The target is D-dopachrome decarboxylase from Dermanyssoidea.

Target sequence: MPLCVLRTNLRHSAFGEDFHRLFSKCVADALNKPHEKVTVVLENEANMSRGGSKESTVWLTIESVGVFSAEKNKQISQTLRAHLRNLILVPENRVVITLRDLPKDELV

Starting minibinder: SLEDELFRRVAELVRQTRRKLRANGYPEAADEVYLAAIAVQEDGDKVDDHIRLAQRLAARYPEARPEAEELLRVLRAYREVRAQ

A model of the two together, with the target as the first chain:
């Protein structure tokens, strides 16, 4: 069950009406998981910076059981970045993705 | 707000124009239109630069002309609303 938090200083208006549905499908595709098992929290209009700059920035954290490894994470990140470019406007070098493997017994 | 709604439409058209440009072998032009939209998102006073780019894209790339022309119309509407 992928658990996603997208943190950004982008305004609410930067997100289309279908963002949650479309992004959930993108995560399901990137992780090869059922779409209905994806949970998304969007934390927009955050007071955040990167490299000392408050320009547009995204920090995406995903926790999931049994999908992340050193071998897989690069491709997963590239896929997620491609999807984000289709959904929002953010410079590629200002997207941070953290992928956290969950032990199965911690997902109750 | 009407300004926010118009910019959401700009962003949609930028993504459509970018996809069309990439699909037809123009990745540099696709990058330009995406970056121009980011610039306007950060500073709305950049809208005139974006309008000039949309005009050039419509003139130069027939494969993306419908998208670029619609982008141009919505950018002009966005500029007008911002000026109020």
């Amino acid at each position: 069950m992928p658990l996603c938090v997208l943190r950004t200083n982008l305004r609410h208006s930067a997100f289309g009406e279908d963002f949650h549905r479309l992004f959930s499908k993108c995560v399901a595709d990137a992780l090869n998981k059922p779409h209905e098992k994806v949970t998304v929290v969007l934390e927009n209009e955050a007071n955040m910076s990167r490299g000392g700059s408050k320009e547009s920035t995204v920090w995406l954290t995903i926790e999931s059981v049994g999908v992340f490894s050193a071998e897989k994470n690069k491709q997963i990140s590239q896929t997620l970045r491609a999807h984000l470019r289709n959904l929002i406007l953010v410079p590629e070098n200002r997207v941070v993705i953290t992928l956290r493997d969950l032990p199965k017994d911690e997902l109750v | 707000s009407l300004e926010d709604e118009l910019f959401r439409r700009v962003a949609e058209l930028v993504r459509q124009t970018r996809r069309k440009l990439r699909a037809n072998g123009y990745p540099e032009a696709a990058d330009e239109v995406y970056l121009a939209a980011i610039a306007v998102q950060e500073d709305g006073d950049k809208v005139d630069d974006h309008i000039r780019l949309a005009q050039r894209l419509a003139a130069r790339y027939p494969e993306a002309r419908p998208e670029a022309e619609e982008l141009l119309r919505v950018l002009r509407a966005y500029r007008e609303v911002r000026a109020q």

Every structure and every verdict on binding here is computed, not measured.

We begin with R15F+Q41T. Binder R15, on helix 1, lies against target N86 and L87 and hydrogen bonds to their backbone, while Q41, on helix 2, does the same with target L89. The result is a large predicted loss. The complex cannot be modelled reliably; losing those backbone bonds may be why, though neither mutation can be singled out.

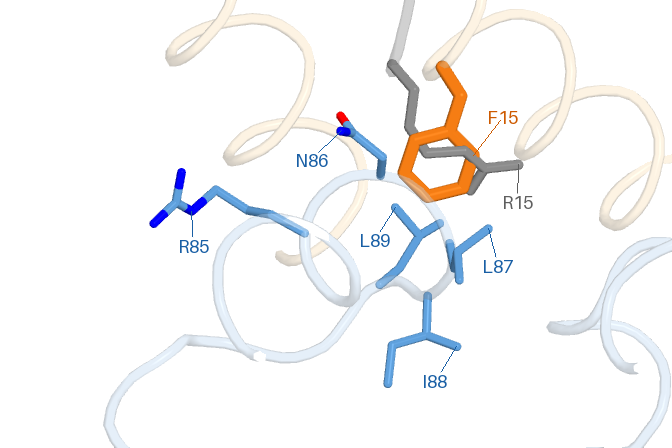
R15F beside target R85 through L89, with the old side chain gray, the new one orange and target residues blue. Dashes in these pictures mark polar contacts in a single prediction; a bond that most other predictions lack is treated as absent in the text.

Next is A37S, which adds a hydroxyl to a helix 2 methyl group resting on target L89. Predicted binding is much weaker, and the binder's placement becomes uncertain. A larger, polar group probably fits poorly against that leucine.

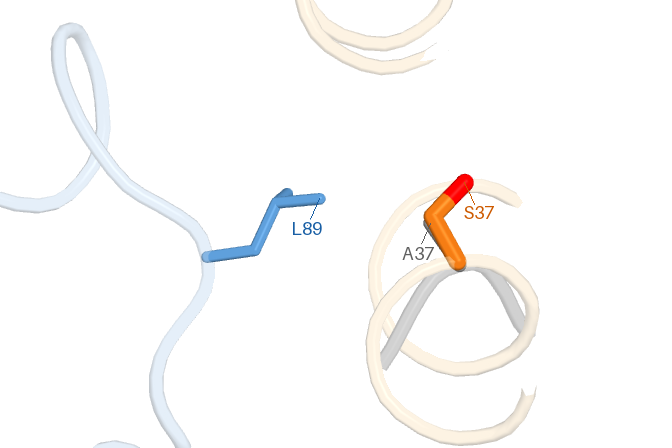
A37S with target L89.

In Q41M+E42D, the binder changes both the glutamine bonded to target L89 and its neighbor E42, which touches target E55 and hydrogen bonds to the side chain and backbone of S56. Computed binding drops sharply. With no dependable structure, we cannot tell from this design whether the missing amide or the shorter acid matters more.

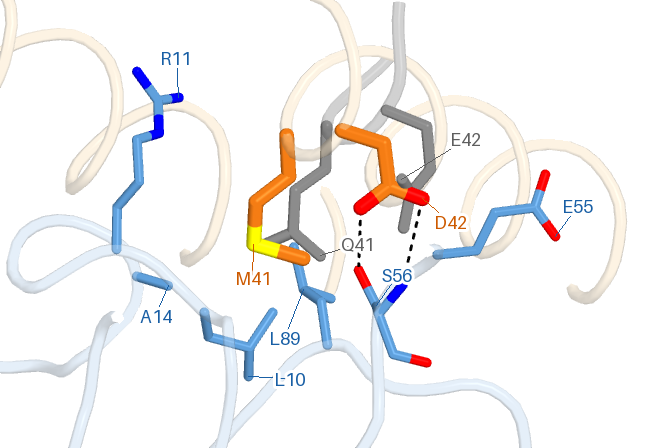
Q41M+E42D among target L10, R11, A14, E55, S56 and L89.

Q41V puts a short, branched side chain where the binder's glutamine both touches and hydrogen bonds to target L89. It ranks worse. Valine still meets the leucine, but the bond is gone, as are the contact of binder A11 with L89 and the bond from binder Y34 to the target I88 backbone. A new bond from binder R18 to the target R85 backbone apparently cannot compensate.

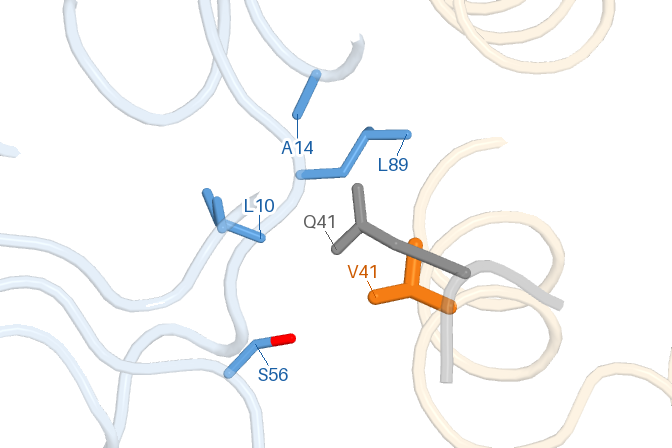
Q41V with target L10, A14, S56 and L89.

On helix 1, F7G removes a binder ring that leans on target L89. This design ranks far worse and finds no well-defined position on the target. Glycine gives up a broad nonpolar surface and may also loosen the helix.

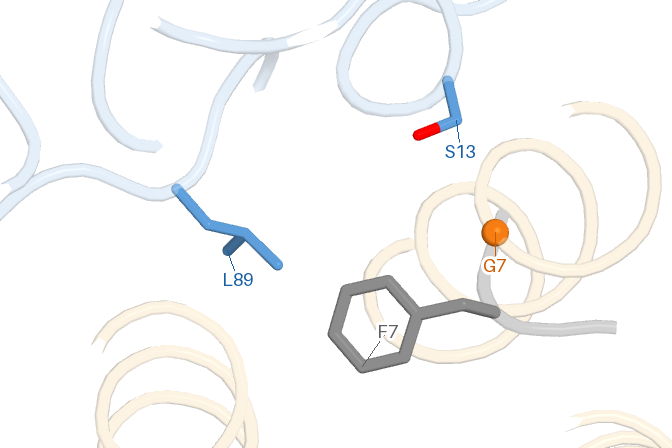
F7G with target S13 and L89.

Now consider I38L+E42S. Binder I38 sits against target L89, V90 and P91, and E42 hydrogen bonds to target S56. The predicted loss is large, and the modelled complex is unreliable. Leucine's different branching could spoil the fit, or serine could be too short to reach its partner.

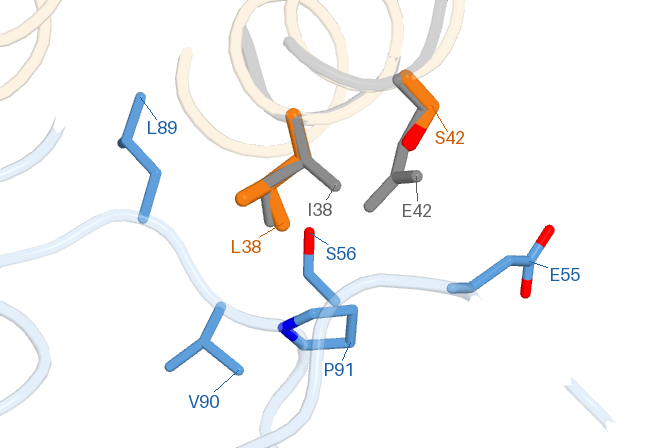
I38L+E42S, laid onto the parent's pose, with target E55, S56, L89, V90 and P91.

V14I adds a carbon to a binder helix 1 residue that only grazes target L89. Computed binding goes down. No trustworthy structure emerges, so the contacts do not explain the result.

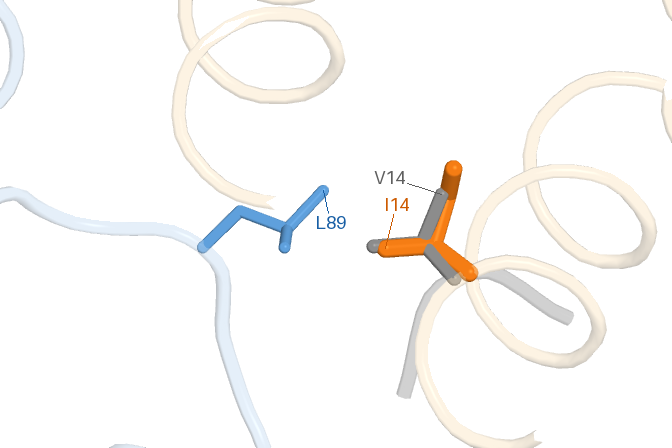
V14I with target L89.

Q41M, this time alone, replaces the binder amide bonded to the target L89 backbone with a flexible thioether. Predicted binding is far weaker, with no settled arrangement of the complex. This mutation is thus enough to account for the loss with Q41M+E42D. Since valine also loses ground here, the hydrogen bond seems to supply something that nonpolar contact cannot.

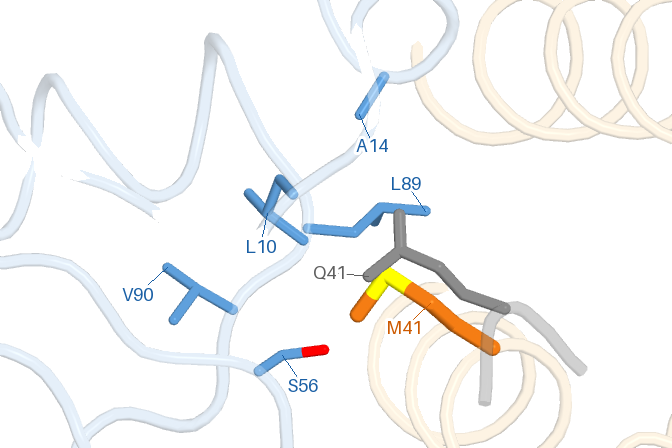
Q41M with target L10, A14, S56, L89 and V90.

With R18K+I38T, we alter a binder arginine close to the like charge of target R85, and the isoleucine covering target L89, V90 and P91. The design ranks far below the parent, and its docking is uncertain. Lysine keeps the positive charge and threonine brings a hydroxyl to a nonpolar patch, but their effects cannot be separated.

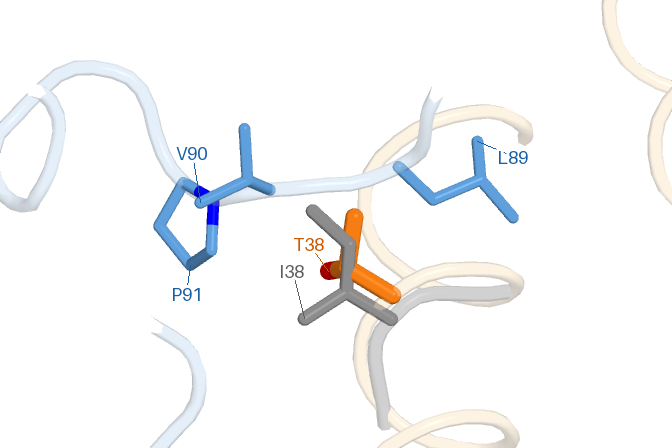
I38T with target L89, V90 and P91.

A11R+R19M changes two residues on binder helix 1: A11 rests on target L89, and R19 just brushes target N86. This is a predicted gain, and the design becomes the parent. Binder R11 lies against target F15 and L89 and hydrogen bonds to the backbone of S13, A14 and L87, while M19 remains marginal. Binder R18 gains a bond to target N86, and R15 loses its bond there and its packing with L87. Arginine's long stem and hydrogen-bonding tip plausibly suit this mix of nonpolar surface and exposed backbone, although the mutations are only tested together.

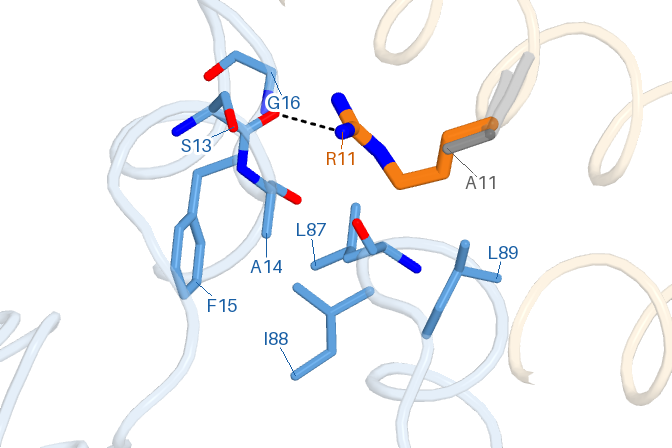
A11R with target S13 through G16 and L87 through L89.

From this parent comes R15K+A37V, at binder residues touching target N86 and L89, respectively. Computed binding falls steeply, and the model cannot place the binder with confidence. Valine may crowd L89, which would echo the result with serine, though lysine could also contribute.

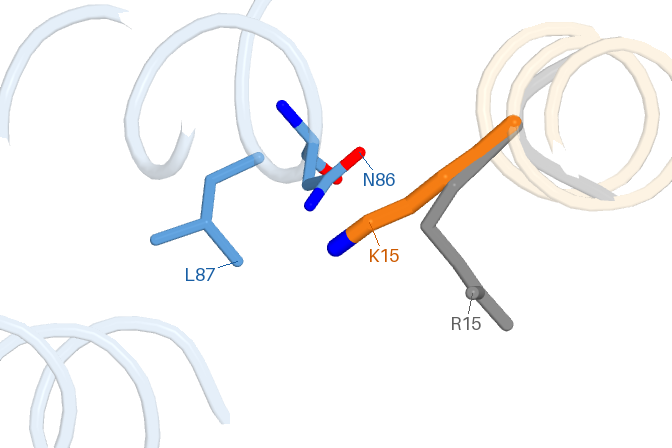
R15K, laid onto the parent's pose, with target N86 and L87.

R11A+V81A takes away the binder arginine bonded to the target S13, A14 and L87 backbone, and trims a helix 4 valine with no lasting target contact. Predicted binding is much weaker. A11 hardly reaches target L89, and A81 makes no steady contact. M19 is still present, which points toward the arginine as the source of the earlier gain, but V81A might also disturb the binder's fold.

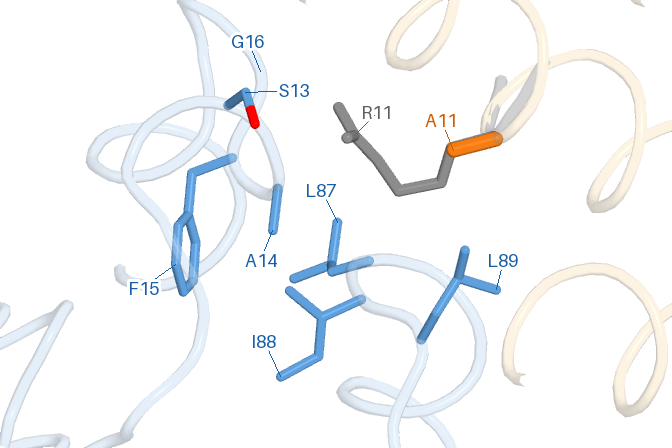
R11A with target S13 through G16 and L87 through L89.

D31E+E42D lengthens one acid on binder helix 2 and shortens another. D31 has no stable partner on the target, whereas E42 hydrogen bonds to target S56. The design ranks better, and both mutations are carried forward. E31 forms a salt bridge with target R85, and D42 keeps the S56 bonds despite lying against the like-charged target E55. Binder Y34 adds a bond to the R85 backbone, Q41 now touches target L10 and R11 touches target A14, while R15 leaves target N86. Glutamate's extra reach is an attractive explanation, though it is not isolated.

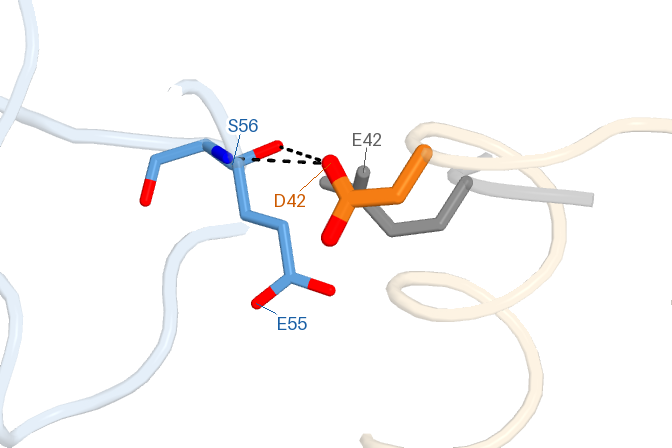
E42D with target E55 and S56.

R15V shortens a binder arginine that by now only skims target N86. Computed binding goes up, giving us a new parent. Valine settles against N86, although binder D42 loses its packing with target E55 and its bond to the S56 backbone. With the arginine's original bonds already gone, a compact, neutral side chain probably serves better near the positive target R85.

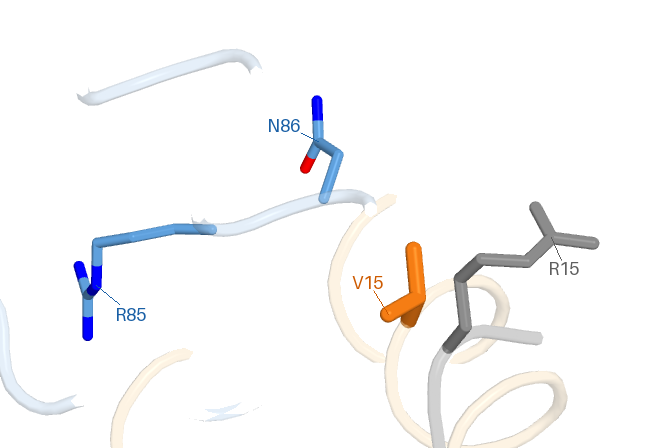
R15V with target R85 and N86.

A37G removes the binder methyl group that rests on target L89. Predicted binding is stronger, so glycine stays. It scarcely contacts L89, and other contacts shift: binder F7 moves from L89 to target S13, which binder R8 leaves, and D42 meets target E55 again. Binder R11 gains a backbone bond at target L87 and loses one at A14. Together with the serine and valine designs, this suggests that L89 needs room here.

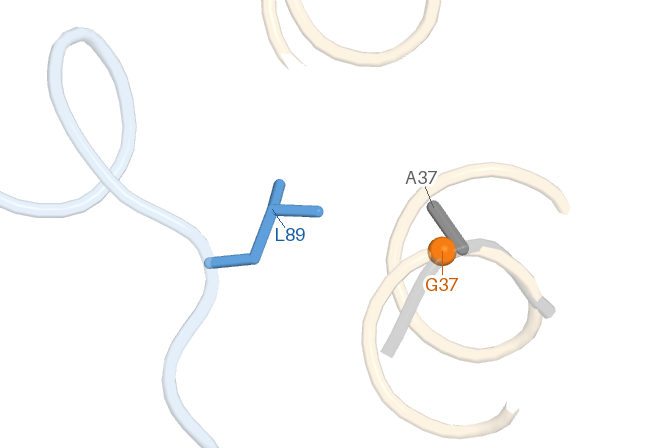
A37G with target L89.

In V14I+Y34D, both original binder residues touch target L89; Y34 also lies along target R85 and hydrogen bonds to the backbone of I88 and V90. The predicted loss is large. I14 still contacts L89 and D34 makes a salt bridge with R85, but the tyrosine's backbone bonds and L89 contact disappear. Binder F7, R8 and V15 lose contacts too, while R18 comes to rest on target N86. The salt bridge seems a poor substitute for the ring, though V14I has already ranked worse on its own.

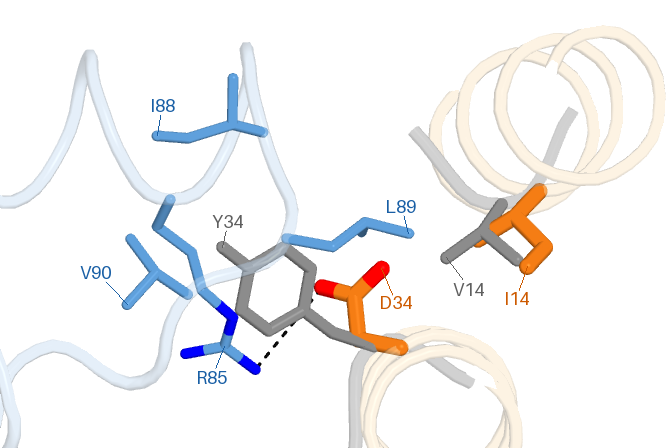
V14I+Y34D with target R85, I88, L89 and V90.

F7L+Y34H changes two binder aromatics: F7, now against target S13, and Y34, which spans target R85 and L89 and bonds to I88 and V90. It ranks far worse. L7 only grazes target R11. H34 keeps the L89 contact and the V90 bond but loses R85 and I88. Binder Q41 also parts from target L10 and S56, and binder R8 from target F15. The smaller side chains probably cover too little surface, and either could be responsible.

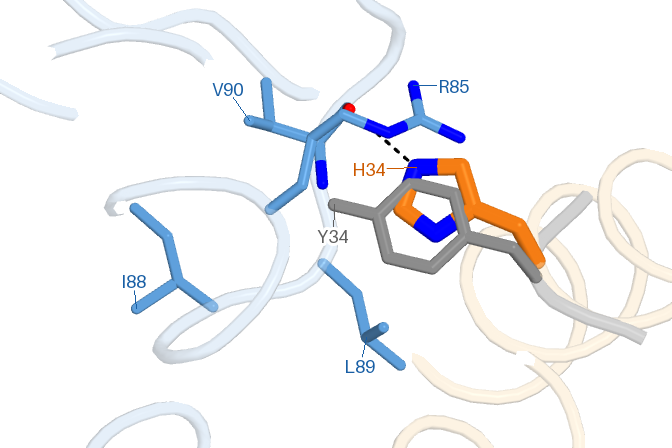
Y34H with target R85, I88, L89 and V90.

V40L+D43N alters binder helix 2 and the loop after it, where neither residue is in regular contact with the target. Computed binding is about unchanged, and the parent is retained. The replacements make no steady contact either, which probably explains the indifference.

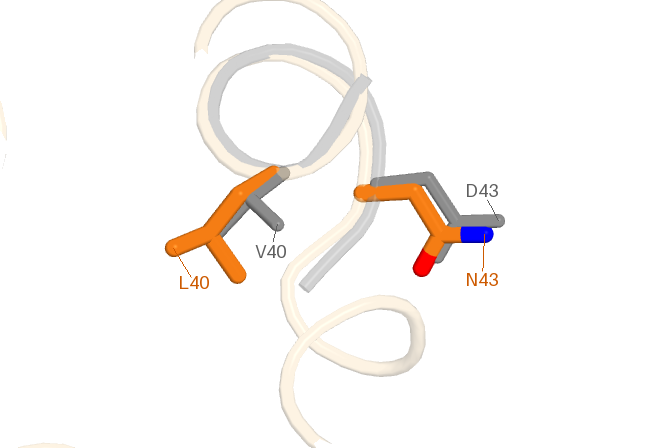
V40L+D43N, with no target residue near enough to draw.

Q16M swaps a binder helix 1 residue that has no persistent target contact. The design ranks about level with the parent, which stays. Methionine likewise finds no partner, so its nonpolar surface appears to add nothing to the interface.

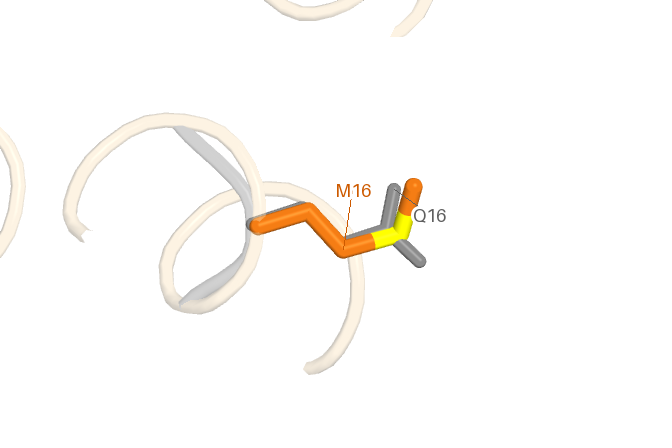
Q16M, with no target residue close enough to show.

The best design overall therefore carries A11R+R15V+R19M+D31E+A37G+E42D. It ranks far better than the starting binder, and its interface is predicted with confidence.

Final sequence: SLEDELFRRVRELVVQTRMKLRANGYPEAAEEVYLAGIAVQDDGDKVDDHIRLAQRLAARYPEARPEAEELLRVLRAYREVRAQ

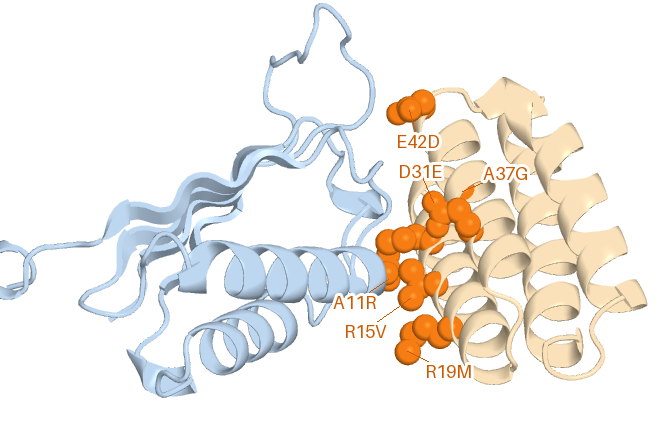
The final complex, with the target pale blue, the binder pale orange and side chains that differ from the start as orange spheres.

So what does this target want? The predictions favor a binder that surrounds target L89 and hydrogen bonds to the exposed backbone beside it. On binder helix 2, that means tyrosine at 34 for its ring and its bonds to target I88 and V90, isoleucine at 38 over target L89 through P91, and glutamine at 41 to bond with the L89 backbone. Position 37 does best as glycine, apparently leaving space. Acids flank this core, with binder E31 pairing with target R85 and binder D42 bonding to target S56, although those two are favored only as a pair.

On binder helix 1, the predictions favor arginine at 11, lying across target A14 and L89 and bonding to the L87 backbone. They also favor phenylalanine at 7 against target S13, valine at 14 beside target L89 and, in this setting, valine at 15 against target N86. In the final model, binder D4 pairs with target R11, binder R8 bonds to the target F15 backbone, and binder R18 bonds to target N86.

The changes to avoid, by these predictions, are added bulk at binder 14 or 37, a nonpolar replacement at 41, and stripping the ring from 7. Designs that replace binder Y34 or I38 also fare badly, though always alongside another mutation. The mutations tried at binder 16, 40 and 43, which make no steady target contact, leave predicted binding about where it is.